Client: Which surface of the target does this minibinder cover? The target is a putative pre-16S rRNA nuclease from Phycisphaerae, and the binder has 68 residues.

Target sequence: MRYLAIDLGDKRTGLAAGDSTTRIVTPLEVIEVPLAARAGEALLDAIARMIVEQWGEPPASGSELVVGLPLNMDETEGPRAKLVRTFGARIEARTGLKVHYQDERLSSAAADWLMARTGMTRGQKKAKRDALAAAAILADYLKSVAS

Starting binder: EKRIAYIFEINGKIAAFMEADPTEEQKEKILKVLRELAKENPDFTVTFYDFDTGEAKTINDVDDVFKQ

Modelled complex:
């Protein structure tokens, strides 16, 4: 099963790819499209284009999506998590691909180590962190689908 | 339950990583991918990292990745 992970942000959305066979995750790109632009349609267009770039058109069977879910510290869903679920349903409707939700409170030790190692500027760390955050979400999700 | 990662770099840039403790079947599939990456990218490198010990080790031969 192939996956694309999406870490939704207000101004930047991180993407990562991986699969359940190897559990190798690849940080891809950061989409710098505001979530609010055209009531979310601008970001939906950009995500749909990135899926075509990654997997071609139409998306092959065995391709699914993982969206990071920002839960509260007490594991309840706040306004941000509800917004993410609403937008995730729009992604699923637009792409025809199943969307899974992954609790993004779990940290990826590899992603944290990579960010600490790079010595990047504040702006570079922020952009790279968004793609690595999506990869961390996917790495954690792939642990849960192991059989 | 090992807490380990393999960091894959091409041209000094992070290309991918894996935080799993793979099964023997998964290891064979992973090695196939790594061999192709190393063949296509002469500056491809792998770093093994053990989060329990803090050990980090650069692996120069893809076939040795799981011999750590």
């Amino acid at each position: 099963m192939r996956y694309l992970a999406i870490d939704l942000g207000d101004k930047r959305t991180g993407l990562a790819a991986g699969d359940s066979t190897t559990r190798i995750v690849t940080p891809l790109e950061v989409i710098e499209v505001p979530l609010a632009a055209r009531a979310g349609e601008a970001l939906l267009d950009a995500i749909a284009r990135m899926i075509v770039e990654q997997w071609g058109e139409p998306p092959a069977s065995g391709s699914e999506l993982v969206v990071g879910l920002p839960l509260n510290m007490d594991e309840t869903e706040g306004p941000r998590a509800k917004l993410v679920r609403t937008f995730g349903a729009r992604i699923e409707a637009r792409t025809g691909l199943k969307v899974h939700y992954q609790d993004e409170r779990l940290s990826s030790a590899a992603a944290d180590w990579l960010m600490a190692r790079t010595g990047m500027t504040r702006g570079q760390k922020k952009a790279k962190r968004d793609a690595l955050a999506a990869a961390a979400i996917l790495a954690d999700y792939l642990k849960s689908v192991a059989s | 339950e090992k807490r380990i990662a393999y960091i894959f770099e091409i041209n000094g840039k992070i290309a991918a990583f894996m935080e799993a403790d793979p099964t023997e079947e998964q290891k064979e599939k992973i090695l196939k991918v790594l061999r192709e990456l190393a063949k296509e990218n002469p500056d491809f490198t792998v770093t093994f990292y053990d989060f329990d010990t803090g050990e980090a080790k650069t692996i120069n031969d893809v076939d040795d990745v799981f011999k750590q």

Consultant: It covers the target's strand from R23 to P27, the loop before it, and helical surface including A110, W113, L114 and A135. All structures here are predictions, and every verdict on binding is computed rather than measured. Each design is compared with its parent, the best design so far.

Client: What does Y49L do in the binder's third strand?

Consultant: Computed binding goes up, and this becomes the parent. Both tyrosine and leucine rest against target W113, so the contacts don't explain the gain. Leucine may simply fit that ring better.

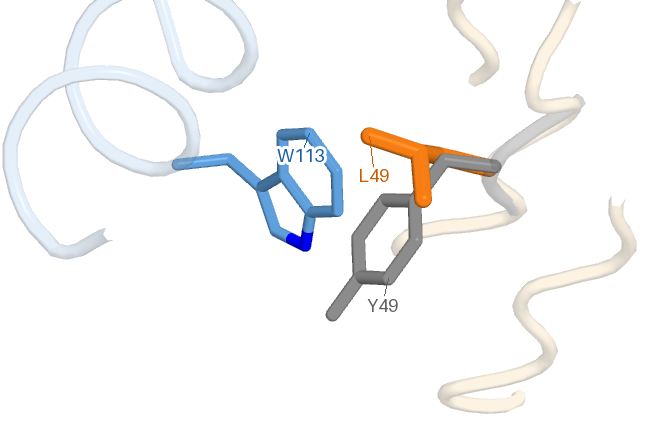
Binder mutation Y49L beside target W113, with the old side chain gray, the new one orange and the target blue. The close-ups each come from a single predicted structure, whose polar contacts are dashed; a bond that most other predictions lack is treated as absent in the text.

Client: What about F8A, E19W and V33A together?

Consultant: Computed binding goes down sharply, with no reliable pose. In the parent, binder F8 lies against target I24, while binder V33 only grazes target T22. The binder's E19 hydrogen-bonds to target S108 and the backbone of A109 and A110, and forms a salt bridge with K143. Tryptophan probably cannot replace that polar network, but no single mutation can be blamed.

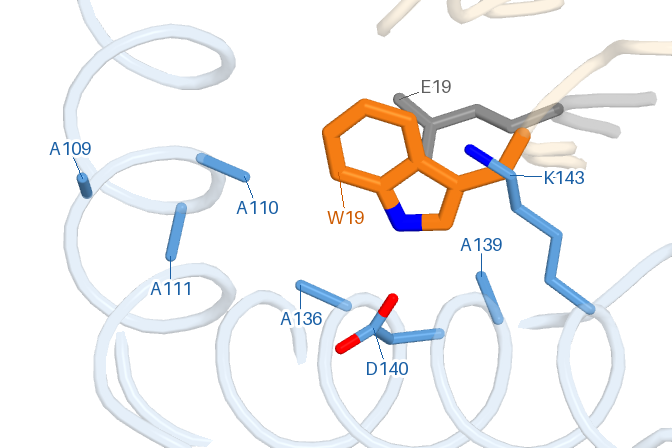
Binder mutation E19W, with target residues including A109, A110 and K143.

Client: How does L49F fare?

Consultant: It brings computed binding down, so leucine stays. Phenylalanine still meets target W113. Since both aromatic residues trail leucine, a smaller aliphatic side chain may suit this spot better.

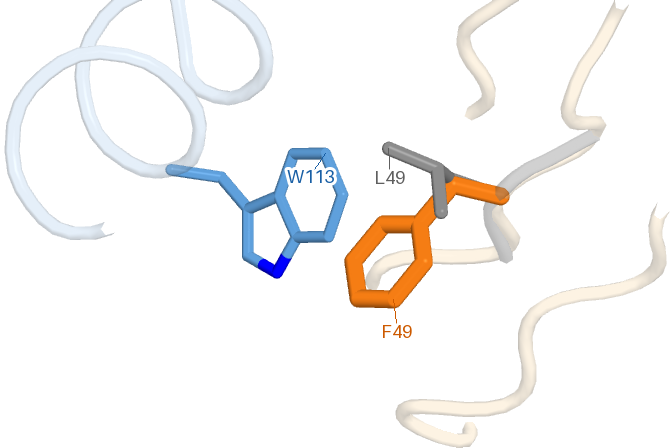
Binder mutation L49F next to target W113.

Client: And F51K, in a binder loop?

Consultant: Computed binding falls steeply. The parent's phenylalanine sits against target A109, whereas the lysine design cannot be placed with confidence. A flexible, charged side chain is probably a poor cover for that small nonpolar patch.

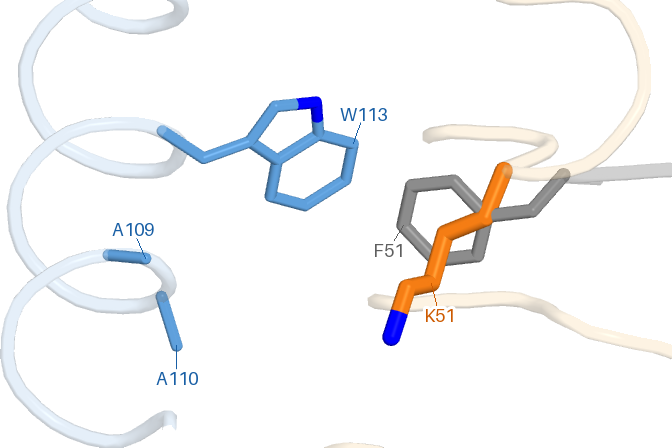
Binder mutation F51K with target A109, A110 and W113.

Client: What happens with A5W in the binder's first strand?

Consultant: Computed binding goes down. Alanine hardly reaches target A110, while tryptophan contacts A110, L114, A136 and A139. The binder shifts, however: its R3 gains a salt bridge to target D140, and its I14 reaches target T118 and L132, but its I7, E9 and A16 lose target W113, R117 and T26, respectively. Making room for the ring seems to cost more than it returns.

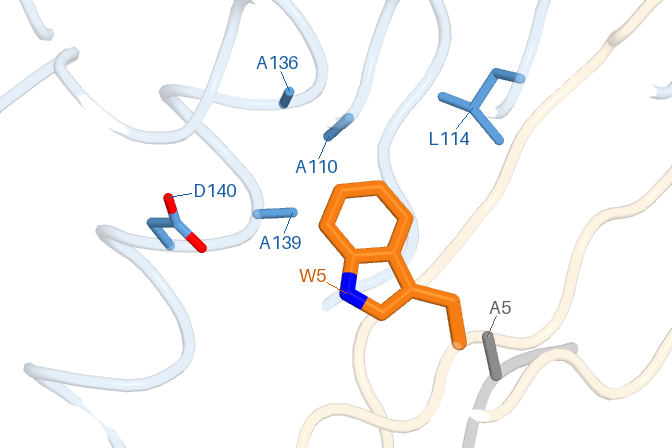
Binder mutation A5W among target A110, L114, A136, A139 and D140.

Client: Does F51V change anything?

Consultant: It lowers computed binding. Valine keeps the contact with target A109, and binder L49 and A56 pick up target A109 and W113, respectively. Those additions apparently don't make up for the broad phenyl ring.

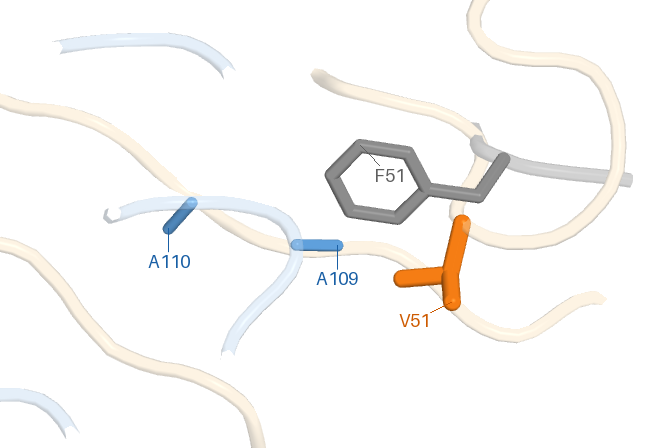
Binder mutation F51V beside target A109 and A110.

Client: What comes of F17Q in the binder's second strand?

Consultant: A large drop in computed binding, and no dependable pose. Binder F17 makes a backbone hydrogen bond with target V25 and nestles among V25, A110, A135 and A139. Glutamine has the same backbone, but its polar side chain probably fills this mostly hydrophobic pocket poorly.

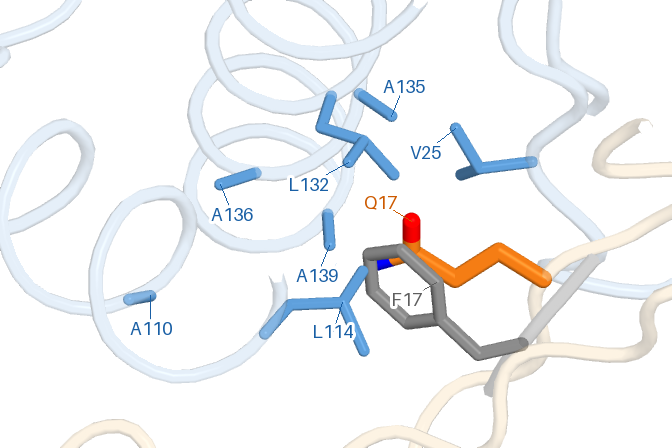
Binder mutation F17Q, with target residues including V25, A110, A135 and A139.

Client: And I14L, on that same strand?

Consultant: Computed binding goes up, so I14L joins Y49L in the parent. Isoleucine only brushes target K128, while leucine settles against target P27 and L114. The two are the same size, which suggests that moving the branch point lets the side chain reach nonpolar partners.

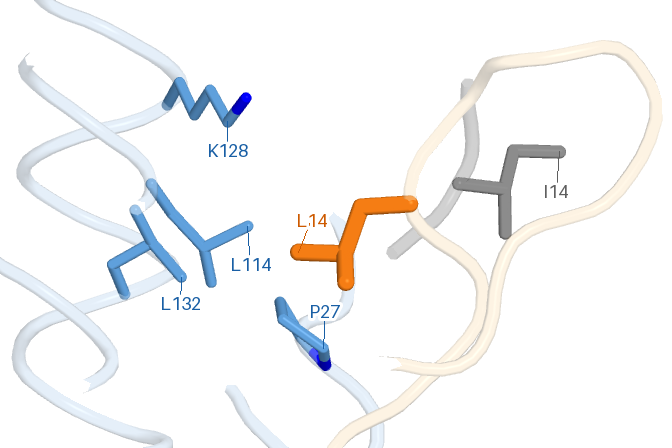
Binder mutation I14L with target P27, L114, K128 and L132.

Client: How does a design with E9N, A16G and F51V compare?

Consultant: Its computed binding is down, and the parent stands. Binder position 9 loses its salt bridge to target R117. At binder position 16, alanine's contact with target T26 fades to light touches along that strand. The valine holds target A109 but not A110. New contacts from binder A15 to target T26 and binder A56 to target W113 don't appear to compensate, though each mutation's share is unclear.

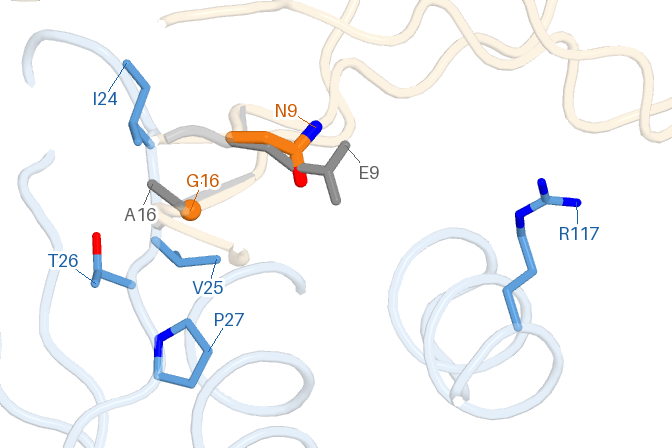
Binder mutations A16G and E9N with target I24 through P27 and R117.

Client: What about F8L, F17W and L49I?

Consultant: Computed binding stays about level, and none is kept. Binder W17 retains the backbone bond to target V25 and adds L114, L132 and A136 while leaving A139. Binder L8 only skims target I24, and binder I49 still meets target W113. Elsewhere, binder V33 and F51 gain contacts while L14 and E19 lose some. Gains and losses may cancel, but the pocket seems able to hold a larger aromatic ring.

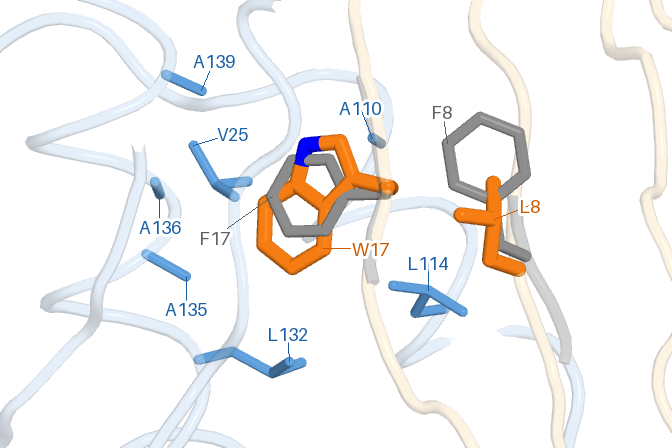
Binder mutations F17W and F8L, with target residues including V25, L114, L132 and A135.

Client: And A15I, F17Y and Q26I together?

Consultant: Computed binding rises, and all three pass into the parent. Binder Y17 keeps phenylalanine's contacts and adds hydrogen bonds to target S108 and the backbone of A135 and A136. In the binder's first helix, I26 lies against target T21 and T22, where glutamine made only glancing contact. Binder position 15 still hardly touches the target.

Binder E1 also gains a salt bridge, and binder E19 a backbone hydrogen bond, to target R23, while binder K29 leaves target T21. The tyrosine hydroxyl and the new helix packing are plausible contributors, but neither is tested alone.

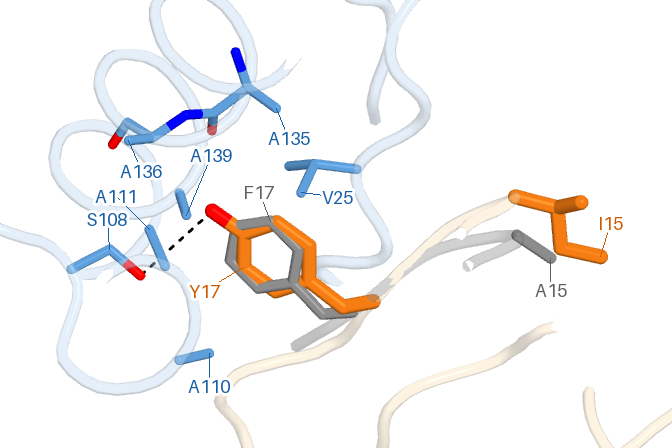
Binder mutations F17Y and A15I, with target residues including V25, S108, A135 and A136.

Client: What does P22L do, in the loop after the binder's second strand?

Consultant: It sends computed binding far down, leaving no trustworthy pose. The proline has no consistent target contact, so contacts don't explain this. Its rigid ring may shape the loop that positions the neighboring strand and helix.

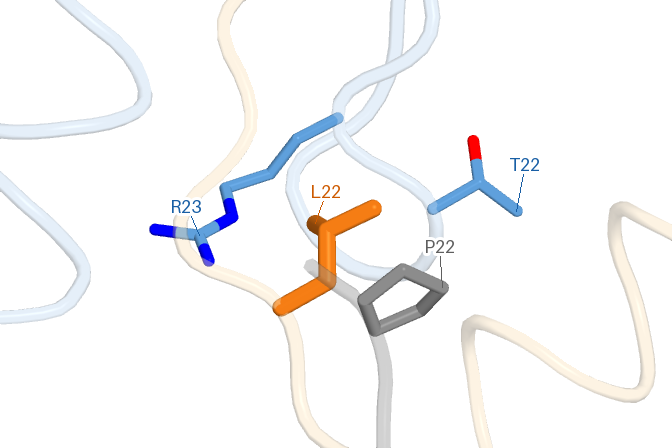
Binder mutation P22L with target T22 and R23.

Client: And D21G, next door in the binder?

Consultant: Computed binding drops heavily here too. Aspartate has no stable target partner, and glycine merely grazes target R23, yet the pose moves. Binder E1, I7 and F8 lose target R23, L114 and I24, respectively, while new contacts form at target K128 and A131. Glycine may loosen a loop that keeps the interface aligned.

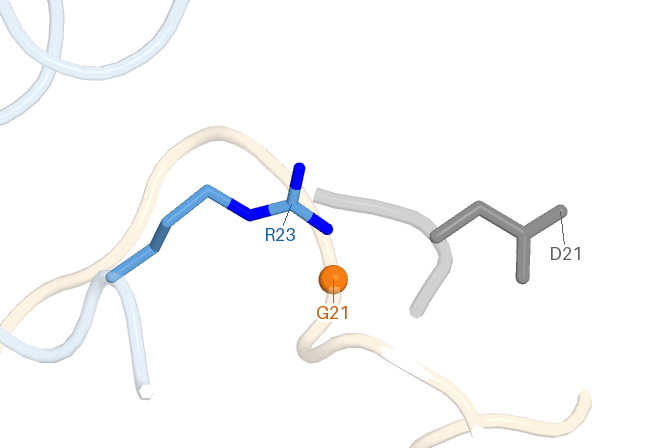
Binder mutation D21G near target R23.

Client: How does F51M turn out?

Consultant: Computed binding goes down a long way. Methionine touches target A109 but gives up A110. Binder I7 and A56 gain contacts, but binder E1 and E19 lose their bonds to target R23, and binder I26 loses target T22. With lysine and valine also falling short, the flat, rigid ring seems to matter beyond hydrophobicity alone.

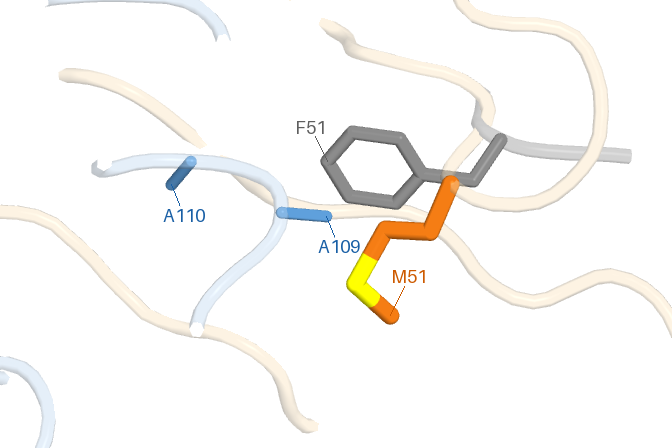
Binder mutation F51M beside target A109 and A110.

Client: What is the effect of E9Y in the binder's first strand?

Consultant: A steep fall in computed binding. The parent's glutamate forms a salt bridge with target R117, and the tyrosine design has no convincing placement. Both tyrosine and the earlier asparagine remove the negative charge, which is consistent with that pairing being useful.

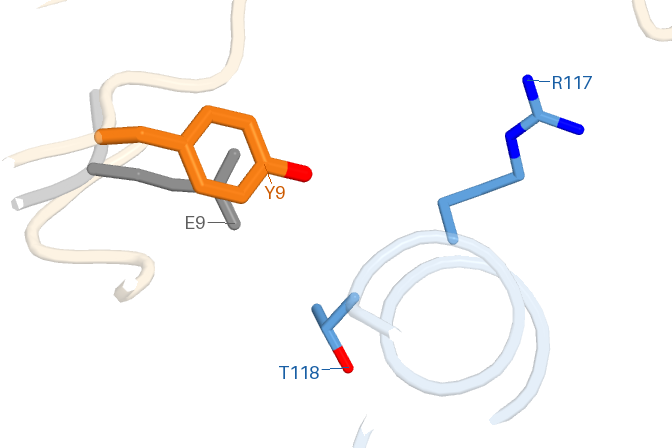
Binder mutation E9Y with target R117 and T118.

Client: What about M18A in the binder's second strand?

Consultant: Computed binding is far lower, and the pose is uncertain. Methionine lies against target I24, as does binder F8. Alanine is probably too short to maintain that hydrophobic cluster.

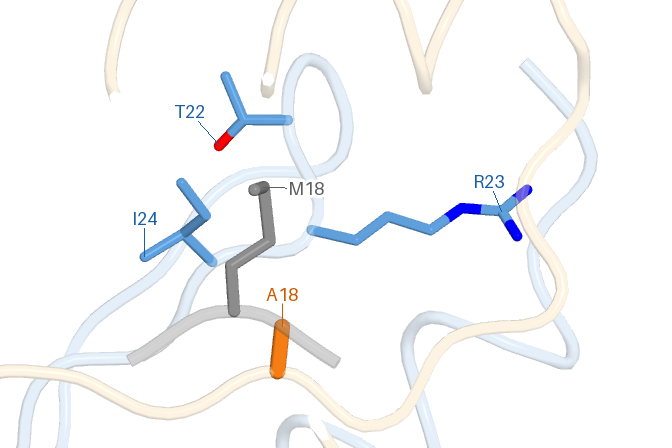
Binder mutation M18A with target T22, R23 and I24.

Client: And Y17G?

Consultant: Computed binding plunges, and the binder cannot be reliably positioned. Glycine removes both the ring that sits among target V25, A110, A135 and A139 and the hydroxyl that can bond to target S108. It probably leaves the pocket empty and may also destabilize the binder's strand.

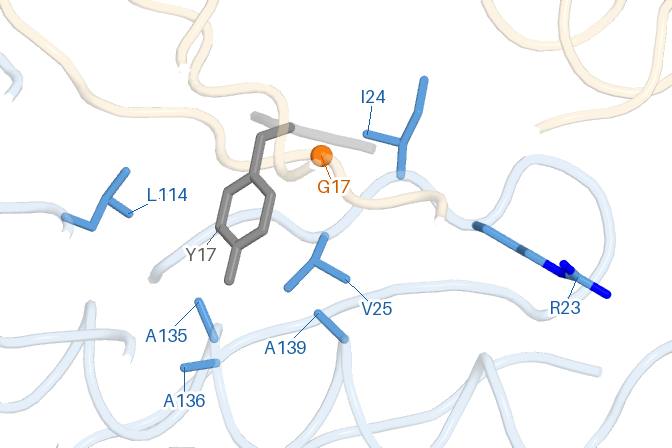
Binder mutation Y17G, with target residues including V25, A135, A136 and A139.

Client: Which design is best overall?

Consultant: The one carrying I14L, A15I, F17Y, Q26I and Y49L. Its computed binding is far above the starting design's, and its interface is predicted with confidence.

Final binder: EKRIAYIFEINGKLIAYMEADPTEEIKEKILKVLRELAKENPDFTVTFLDFDTGEAKTINDVDDVFKQ

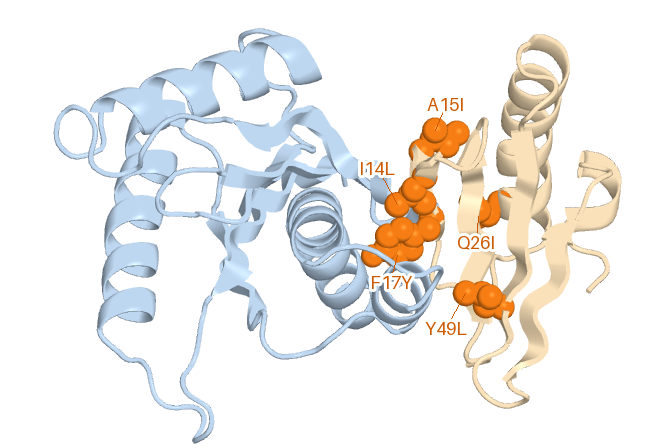
The whole final complex, with the target pale blue, the binder pale orange and side chains that differ from the start as orange spheres.

Client: So what does this target want from a binder?

Consultant: The predictions favor a strand that pairs with target V25 and places an aromatic side chain, at binder position 17, in the adjoining alanine-lined pocket. The best design uses tyrosine, which also reaches polar partners. Around it, they favor binder L14 against target P27 and L114, binder M18 against target I24, binder L49 against target W113, and binder F51 over target A109 and A110.

They also favor acidic side chains, with binder E9 facing target R117 and binder E19 facing target S108 and K143. Support for binder E19, like that for the nonpolar F8 and I26, comes only from combined mutations.

The changes to avoid, by these predictions, are removing the ring at binder position 17 or 51, shortening 18, putting an aromatic residue at 49 and crowding 5 with tryptophan. They also favor keeping binder D21 and P22, even though neither steadily touches the target.